Mutating a nanobody against a bacterial cytoplasmic protein

The starting design is a 117-residue nanobody that sits against a largely helical patch of a bacterial cytoplasmic protein, or possibly one domain of it. All structures and binding effects here are predictions from computer models, not measurements.

Target: MTRPDPNALAQKLARSPFRARFQLGARENAMIDRHGQERIAGHAGDFIRNRLAPAEPYRDGRQTPMRGHPVFIAQHATATCCRGCLASWHGIPAGRALDIEQQRYIRDVLMNWILQQHTPQPAADITADPQRPLF

Starting nanobody: QVQLQESGGGLVQPGGSLRLSCAASGSISDDDNVGWYRQAPGKQREPVAISYFSEYIEYAEPVKGRFTISRDNAQNKVYLQMNSLKPEDTAVYYCWLYVRSRGENSWGQGTQVTVSS

The two are predicted to dock like this:
Amino acid sequence: MTRPDPNALAQKLARSPFRARFQLGARENAMIDRHGQERIAGHAGDFIRNRLAPAEPYRDGRQTPMRGHPVFIAQHATATCCRGCLASWHGIPAGRALDIEQQRYIRDVLMNWILQQHTPQPAADITADPQRPLF
Amino acid sequence: QVQLQESGGGLVQPGGSLRLSCAASGSISDDDNVGWYRQAPGKQREPVAISYFSEYIEYAEPVKGRFTISRDNAQNKVYLQMNSLKPEDTAVYYCWLYVRSRGENSWGQGTQVTVSS
């Protein structure tokens, strides 16, 4: 199974009611503003390496949170949230640990989605939005 | 490469508490990931508590509300406070550190925790 063309993948994701509904909220956007793109990409790398890359990830299919970090939302939106999703949507077989190139691919998919969805928050919005994380 | 040394394991009665310590031979920064894993006989090593870059902490479901991970970067230490211990918590507990700037994982040698009456 080979990785899909990026345009075909984007169209397929856009037609999925579940995948298409994910959006970055104010807290996730503020986190991107606070850390910057480079650090968020590093966070993505950490989550991929520790939670997704093992041949048999701990609690695969149930481990990726729905909120709390822009990467988690991106994982659900791009179908990179579990090894089954990687196999079905990205042509990356389950049962073997992800190699460095596969991890880089997944990180790039996540960061492309995050950057397209990111809405920078004005400084005044920080003081007007006392929202707390749901978890 | 950073070396890790666990301490604080031992025998404790059900319902008791233990505090595990992990001393690192090098600096721990806020961007680093730290954690505790455990392995019971005949089972796979599993995560218990992980603190990603000092901002995101997760716990395995069986330990939520009972265990607390913390770190003291100034002292290069990581802790696991374990309360309301159960026989099912019996395992060797390993400290883990990922140094983000170097891309390196470090593991301790483990400390035995036994919960038995």

Numbering is sequential along each chain, not by an antibody scheme. In the nanobody's CDR2 loop, Tyr52, Phe53 and Tyr56 gather around target Phe47, while Glu55 and Glu58 form salt bridges with target Arg34 and Arg51. In CDR1, Asp31 pairs with target Arg39 and Asn33 hydrogen-bonds to target Asp46. Tyr98 in CDR3 meets target Arg49, and framework residues Glu46 and Pro47 rest on target Tyr58.

Every mutation is in the nanobody. Each design is compared with the baseline, the best design so far.

Q: What does D31G+Y52P do?

A: It scores far below the baseline, with no reliable pose. Glycine cannot keep Asp31's salt bridge to target Arg39. Proline lacks the ring and hydroxyl that Tyr52 brings to target Phe47, Asn50 and Arg51, and may also distort CDR2.

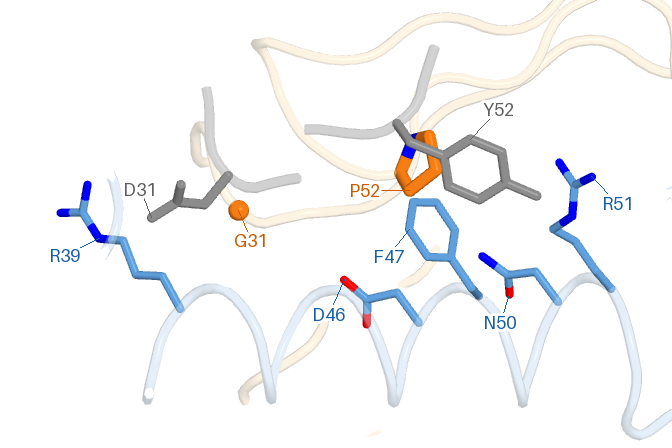
D31G+Y52P near target Arg39, Phe47 and Asn50, with old side chains gray, new ones orange and target residues blue. Each close-up shows one of several predicted models, with close polar atoms joined by dashes; the description keeps to bonds found in a majority of the models.

Q: How does D31E+E58A fare?

A: The design ranks far lower and finds no convincing placement. Glutamate keeps the charge facing target Arg39 but lengthens the side chain, while alanine removes the acid paired with target Arg51. Either could be responsible.

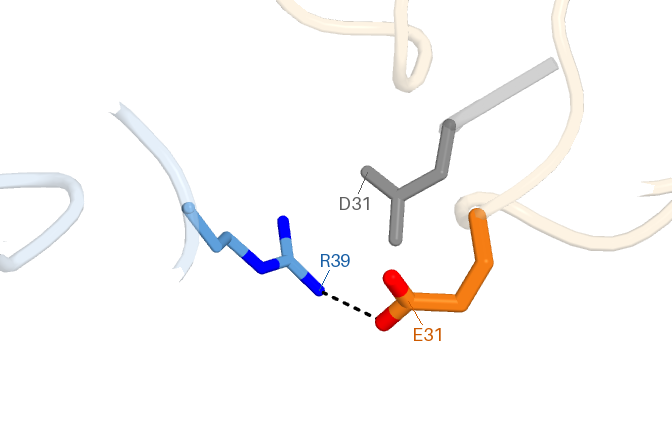
D31E beside target Arg39.

Q: What about Y52F+Y56F, which removes two CDR2 hydroxyls?

A: This scores below the baseline. Both rings still lie on target Phe47, and Phe56 adds target His69. Phe52, however, loses the hydrogen bond to target Asn50 and the contact with Arg51, a plausible source of the cost.

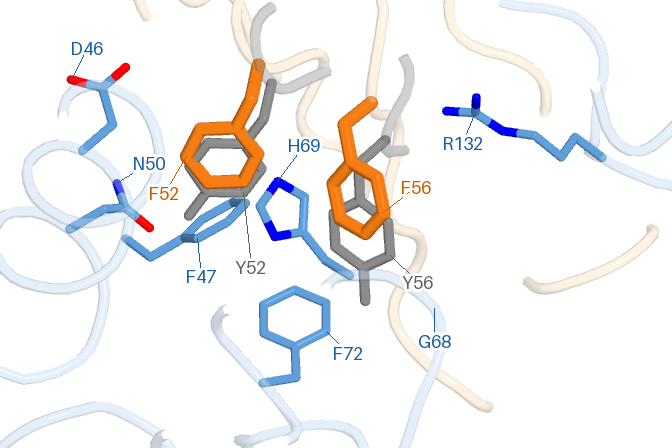
Y52F+Y56F among target Phe47, Asn50, His69 and Phe72.

Q: Where does Y52R+E58D land?

A: Far below the baseline, without a trustworthy pose. Arginine puts a positive charge where Tyr52 touched target Arg51, and aspartate shortens the acid that reached the same residue. Repulsion and lost reach may both matter.

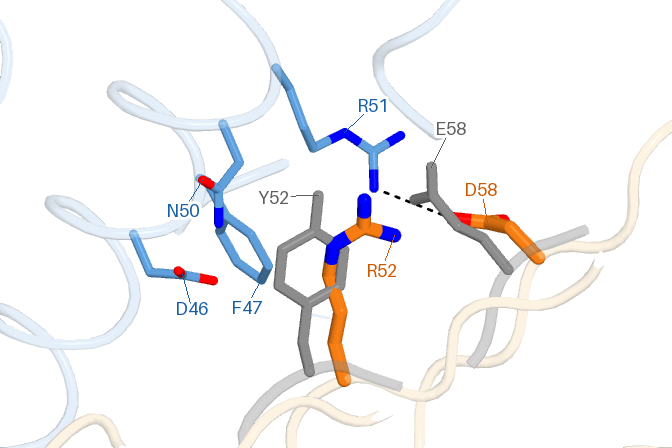
Y52R+E58D near target Phe47, Asn50 and Arg51.

Q: What comes of N33G+R100V, in CDR1 and CDR3?

A: It ranks far lower, and the model cannot place it confidently. Glycine gives up Asn33's hydrogen bond to target Asp46. Arg100 only grazes target Gly42 and Asp46, though its charge may still help beside that acid.

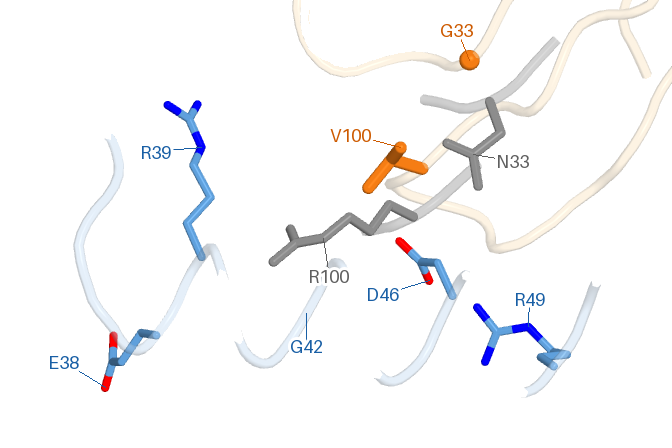
N33G+R100V near target Gly42, Asp46 and Arg49.

Q: How does F53H+Y56I compare?

A: The baseline scores above it. The pose shifts: His53 leaves target His43, Phe47 and His69 for Arg39, and Ile56 lies on target His43 instead of Phe47 and Phe72. Despite new contacts elsewhere, nanobody Asp31 loses its salt bridge. Isoleucine probably covers the aromatic patch less well than a ring.

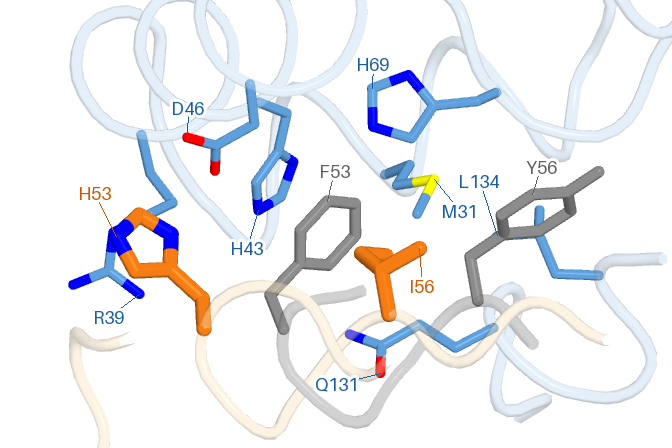
F53H+Y56I near target Arg39, His43 and His69.

Q: What happens with F53Y+Y98K?

A: The design scores far below the baseline and has no dependable pose. Position 53 gains just a hydroxyl. Lysine replaces a ring that lay against target Arg49 and hydrogen-bonded to it, so like-charge repulsion is a possible cause.

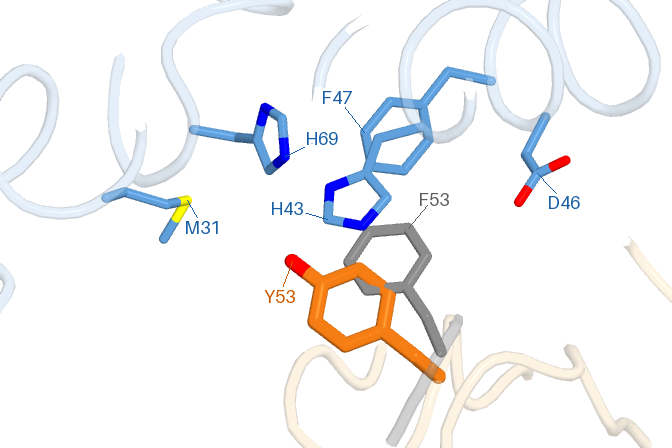
F53Y laid onto the earlier design's pose, near target His43, Phe47 and His69.

Q: And D31A+Y52N?

A: This pair ranks far lower, with its placement uncertain. Alanine offers target Arg39 no charge. Asparagine can hydrogen-bond, but is probably too short to replace Tyr52 across target Phe47, Asn50 and Arg51.

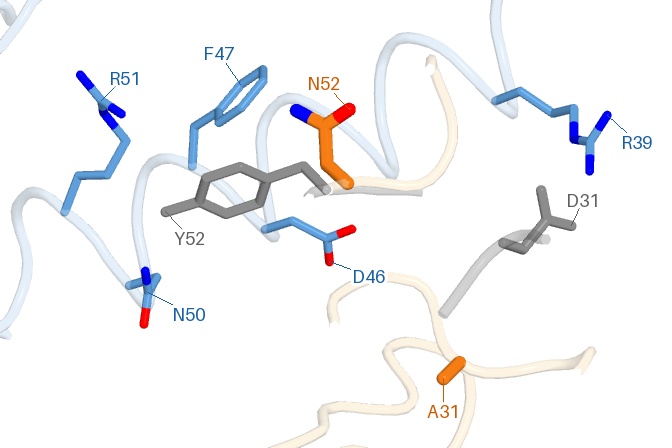
D31A+Y52N laid onto the earlier design's pose, near target Arg39, Phe47 and Asn50.

Q: What is the effect of F53Y+E58Y?

A: It scores above the baseline and replaces it. The pose shifts, and Tyr53 lies along target Arg39, Gly42 and His43. Nanobody Tyr58 packs against target Arg51 in place of the salt bridge. Framework Gln44 and Glu46 make new contacts with the target's own Tyr58, although nanobody Asp31 loses its salt bridge. Neither mutation can be credited alone, but Tyr53 is evidently tolerated, casting suspicion on Y98K in the earlier pairing.

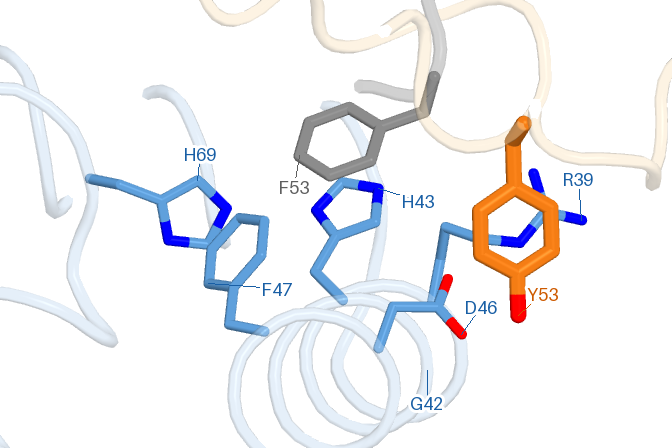
F53Y near target Arg39, Gly42, His43 and Phe47.

Q: From there, what does I50T+Y58E do?

A: It ranks higher, and both mutations carry forward. The restored Glu58 again forms a salt bridge with target Arg51. Nanobody Ile50 only brushed target Asn50, and threonine makes no lasting contact. The charge pair is the likelier explanation, though an indirect effect of Thr50 remains possible.

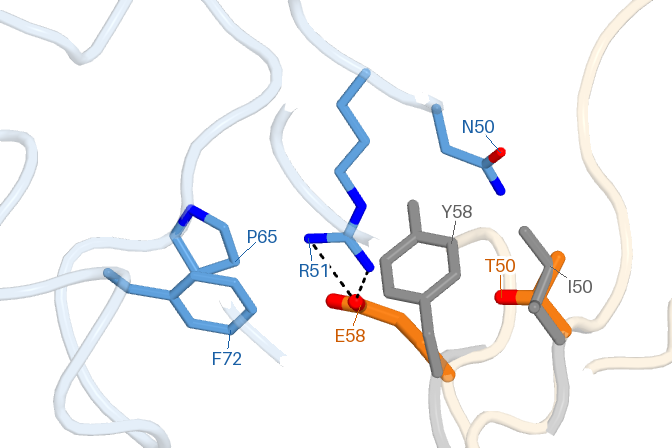
I50T+Y58E near target Asn50 and Arg51.

Q: How does Y52T+Y53D turn out?

A: Its score falls far below the baseline. Thr52 still touches target Asp46 and Phe47 but loses the hydrogen bond to Asn50. Asp53 bonds to target Arg39 and His43, while nanobody Glu55 loses those same partners. The new acid seems merely to displace its neighbour, at the price of a ring.

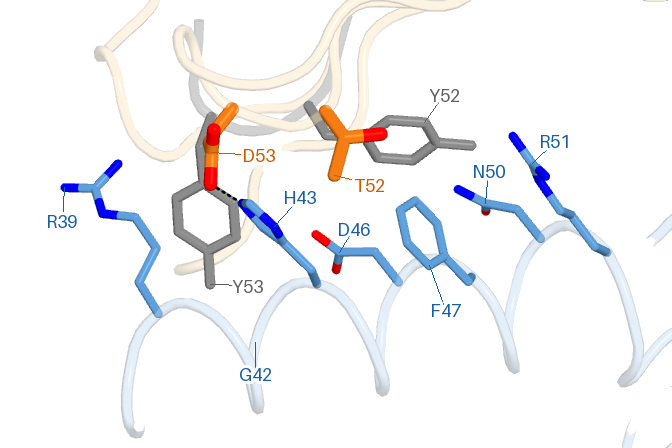
Y52T+Y53D near target Arg39, His43, Phe47 and Asn50.

Q: What follows from Y56Q+R100H?

A: The design ranks far lower, and no clear pose emerges. Glutamine removes the ring lying on target Phe47, His69 and Phe72. In this baseline Arg100 forms a salt bridge with target Asp46, which a shorter, mostly neutral histidine is unlikely to keep.

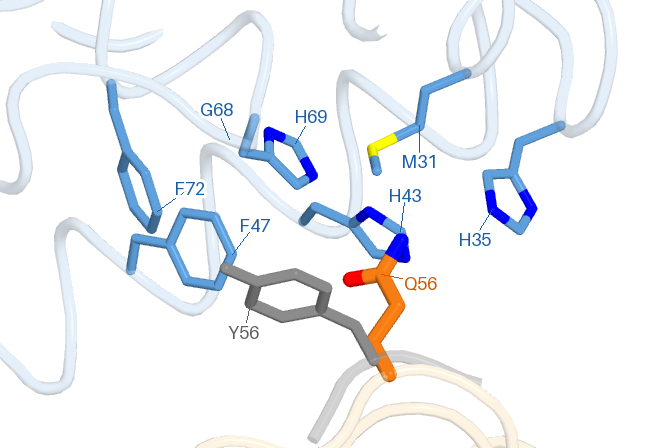
Y56Q laid onto the earlier design's pose, near target Phe47, His69 and Phe72.

Q: Where does Y52N+Y53L stand?

A: The baseline ranks far higher, and this design lacks a credible pose. The rings that covered the target helix from Arg39 to Asn50 are both gone. Smaller side chains probably leave that stretch poorly packed.

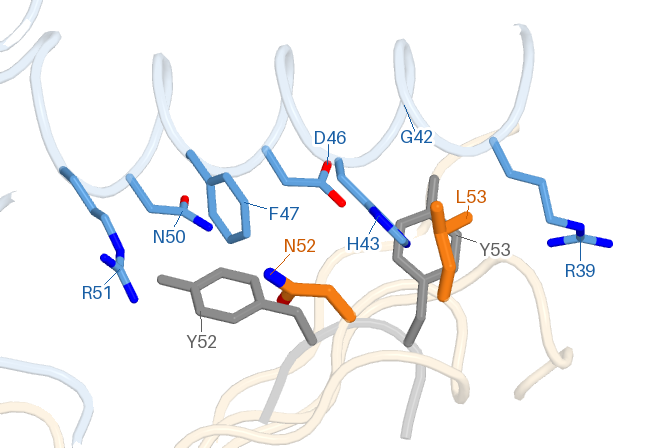
Y52N+Y53L along target Arg39, His43, Phe47 and Asn50.

Q: What about Y53N+Y98L?

A: It scores far below the baseline, with no settled placement. Tyr53 rested on target Arg39, Gly42 and His43, and Tyr98 on target Arg49. Aromatic faces stack well against arginine, which asparagine and leucine may do less effectively.

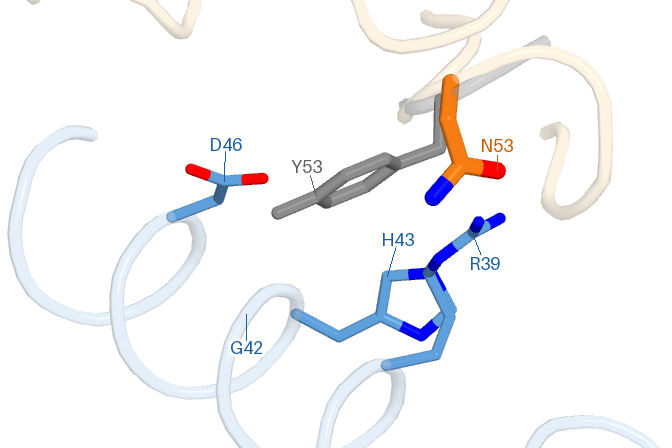
Y53N beside target Arg39, Gly42, His43 and Asp46.

Q: How does Y53E+R100L do?

A: This ranks far lower and cannot be positioned reliably. Glutamate could pair with target Arg39, but it replaces a ring and brings negative charge near target Asp46. Leucine also removes Arg100's salt bridge to that aspartate.

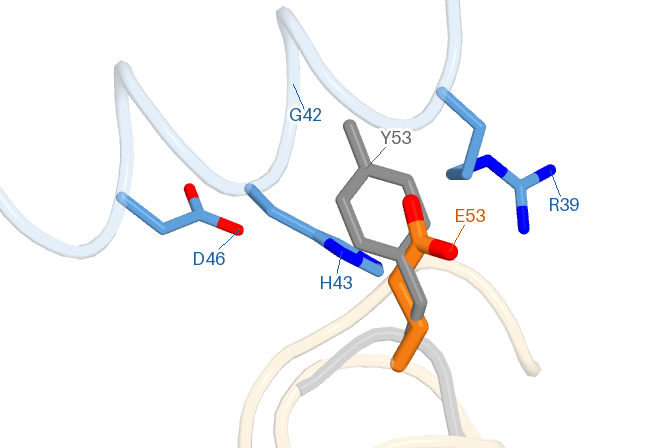
Y53E laid onto the earlier design's pose, near target Arg39, His43 and Asp46.

Q: What results from E55D+Y56W?

A: The design scores above the baseline and takes its place. Asp55 keeps the salt bridge to target Arg39 and the hydrogen bond to His43, and adds a hydrogen bond to His35. Trp56 retains target Phe47, His69 and Phe72 while extending to Met31, His43, Gly68 and Gln131. The larger ring plausibly fills this hollow better, though the mutations are not tested separately.

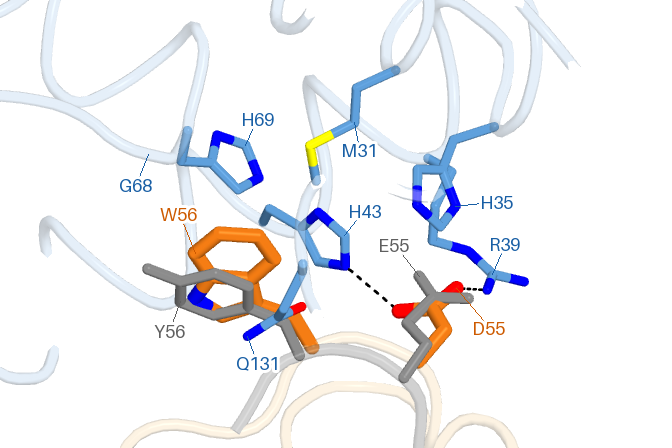
E55D+Y56W among target Met31, His35, Arg39, His43, His69 and Gln131.

That design is the best overall. It differs from the start by I50T+F53Y+E55D+Y56W, ranks far higher, and has a confidently predicted interface.

Final nanobody: QVQLQESGGGLVQPGGSLRLSCAASGSISDDDNVGWYRQAPGKQREPVATSYYSDWIEYAEPVKGRFTISRDNAQNKVYLQMNSLKPEDTAVYYCWLYVRSRGENSWGQGTQVTVSS

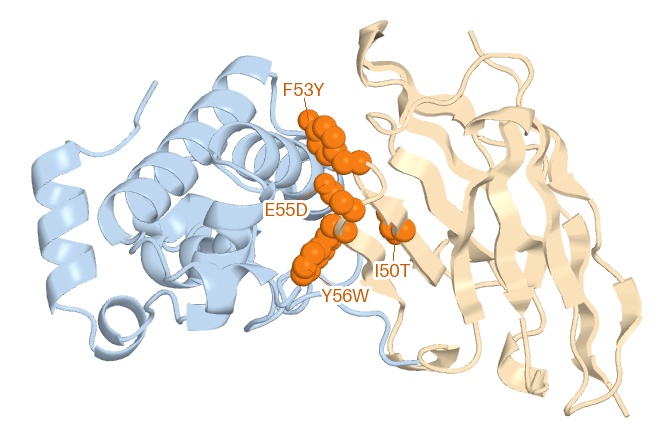
The final complex, with the target pale blue, the nanobody pale orange and the changed side chains as orange spheres.

What does this target want from a binder? The predictions favor an aromatic CDR2 flanked by acids. Nanobody position 52 suits tyrosine, packing on target Asp46 and Phe47 and hydrogen-bonding to Asn50. Position 53 suits tyrosine along target Arg39 to His43, and position 56 a large ring, tryptophan in the best design, against target Phe47, His69 and Phe72. Nanobody Asp31 and Asp55 pair with target Arg39, and Glu58 with target Arg51, although tyrosine is tolerated at 58. Nanobody Asn33 and Arg100 engage target Asp46, Tyr98 meets target Arg49, and the framework holds target Tyr58.

The predictions disfavor replacing Tyr52, using non-aromatic side chains at nanobody positions 53, 56 or 98, removing the partners of target Asp46, and adding positive charge beside the target's arginines. Because the mutations come in pairs, each single-position preference remains an inference.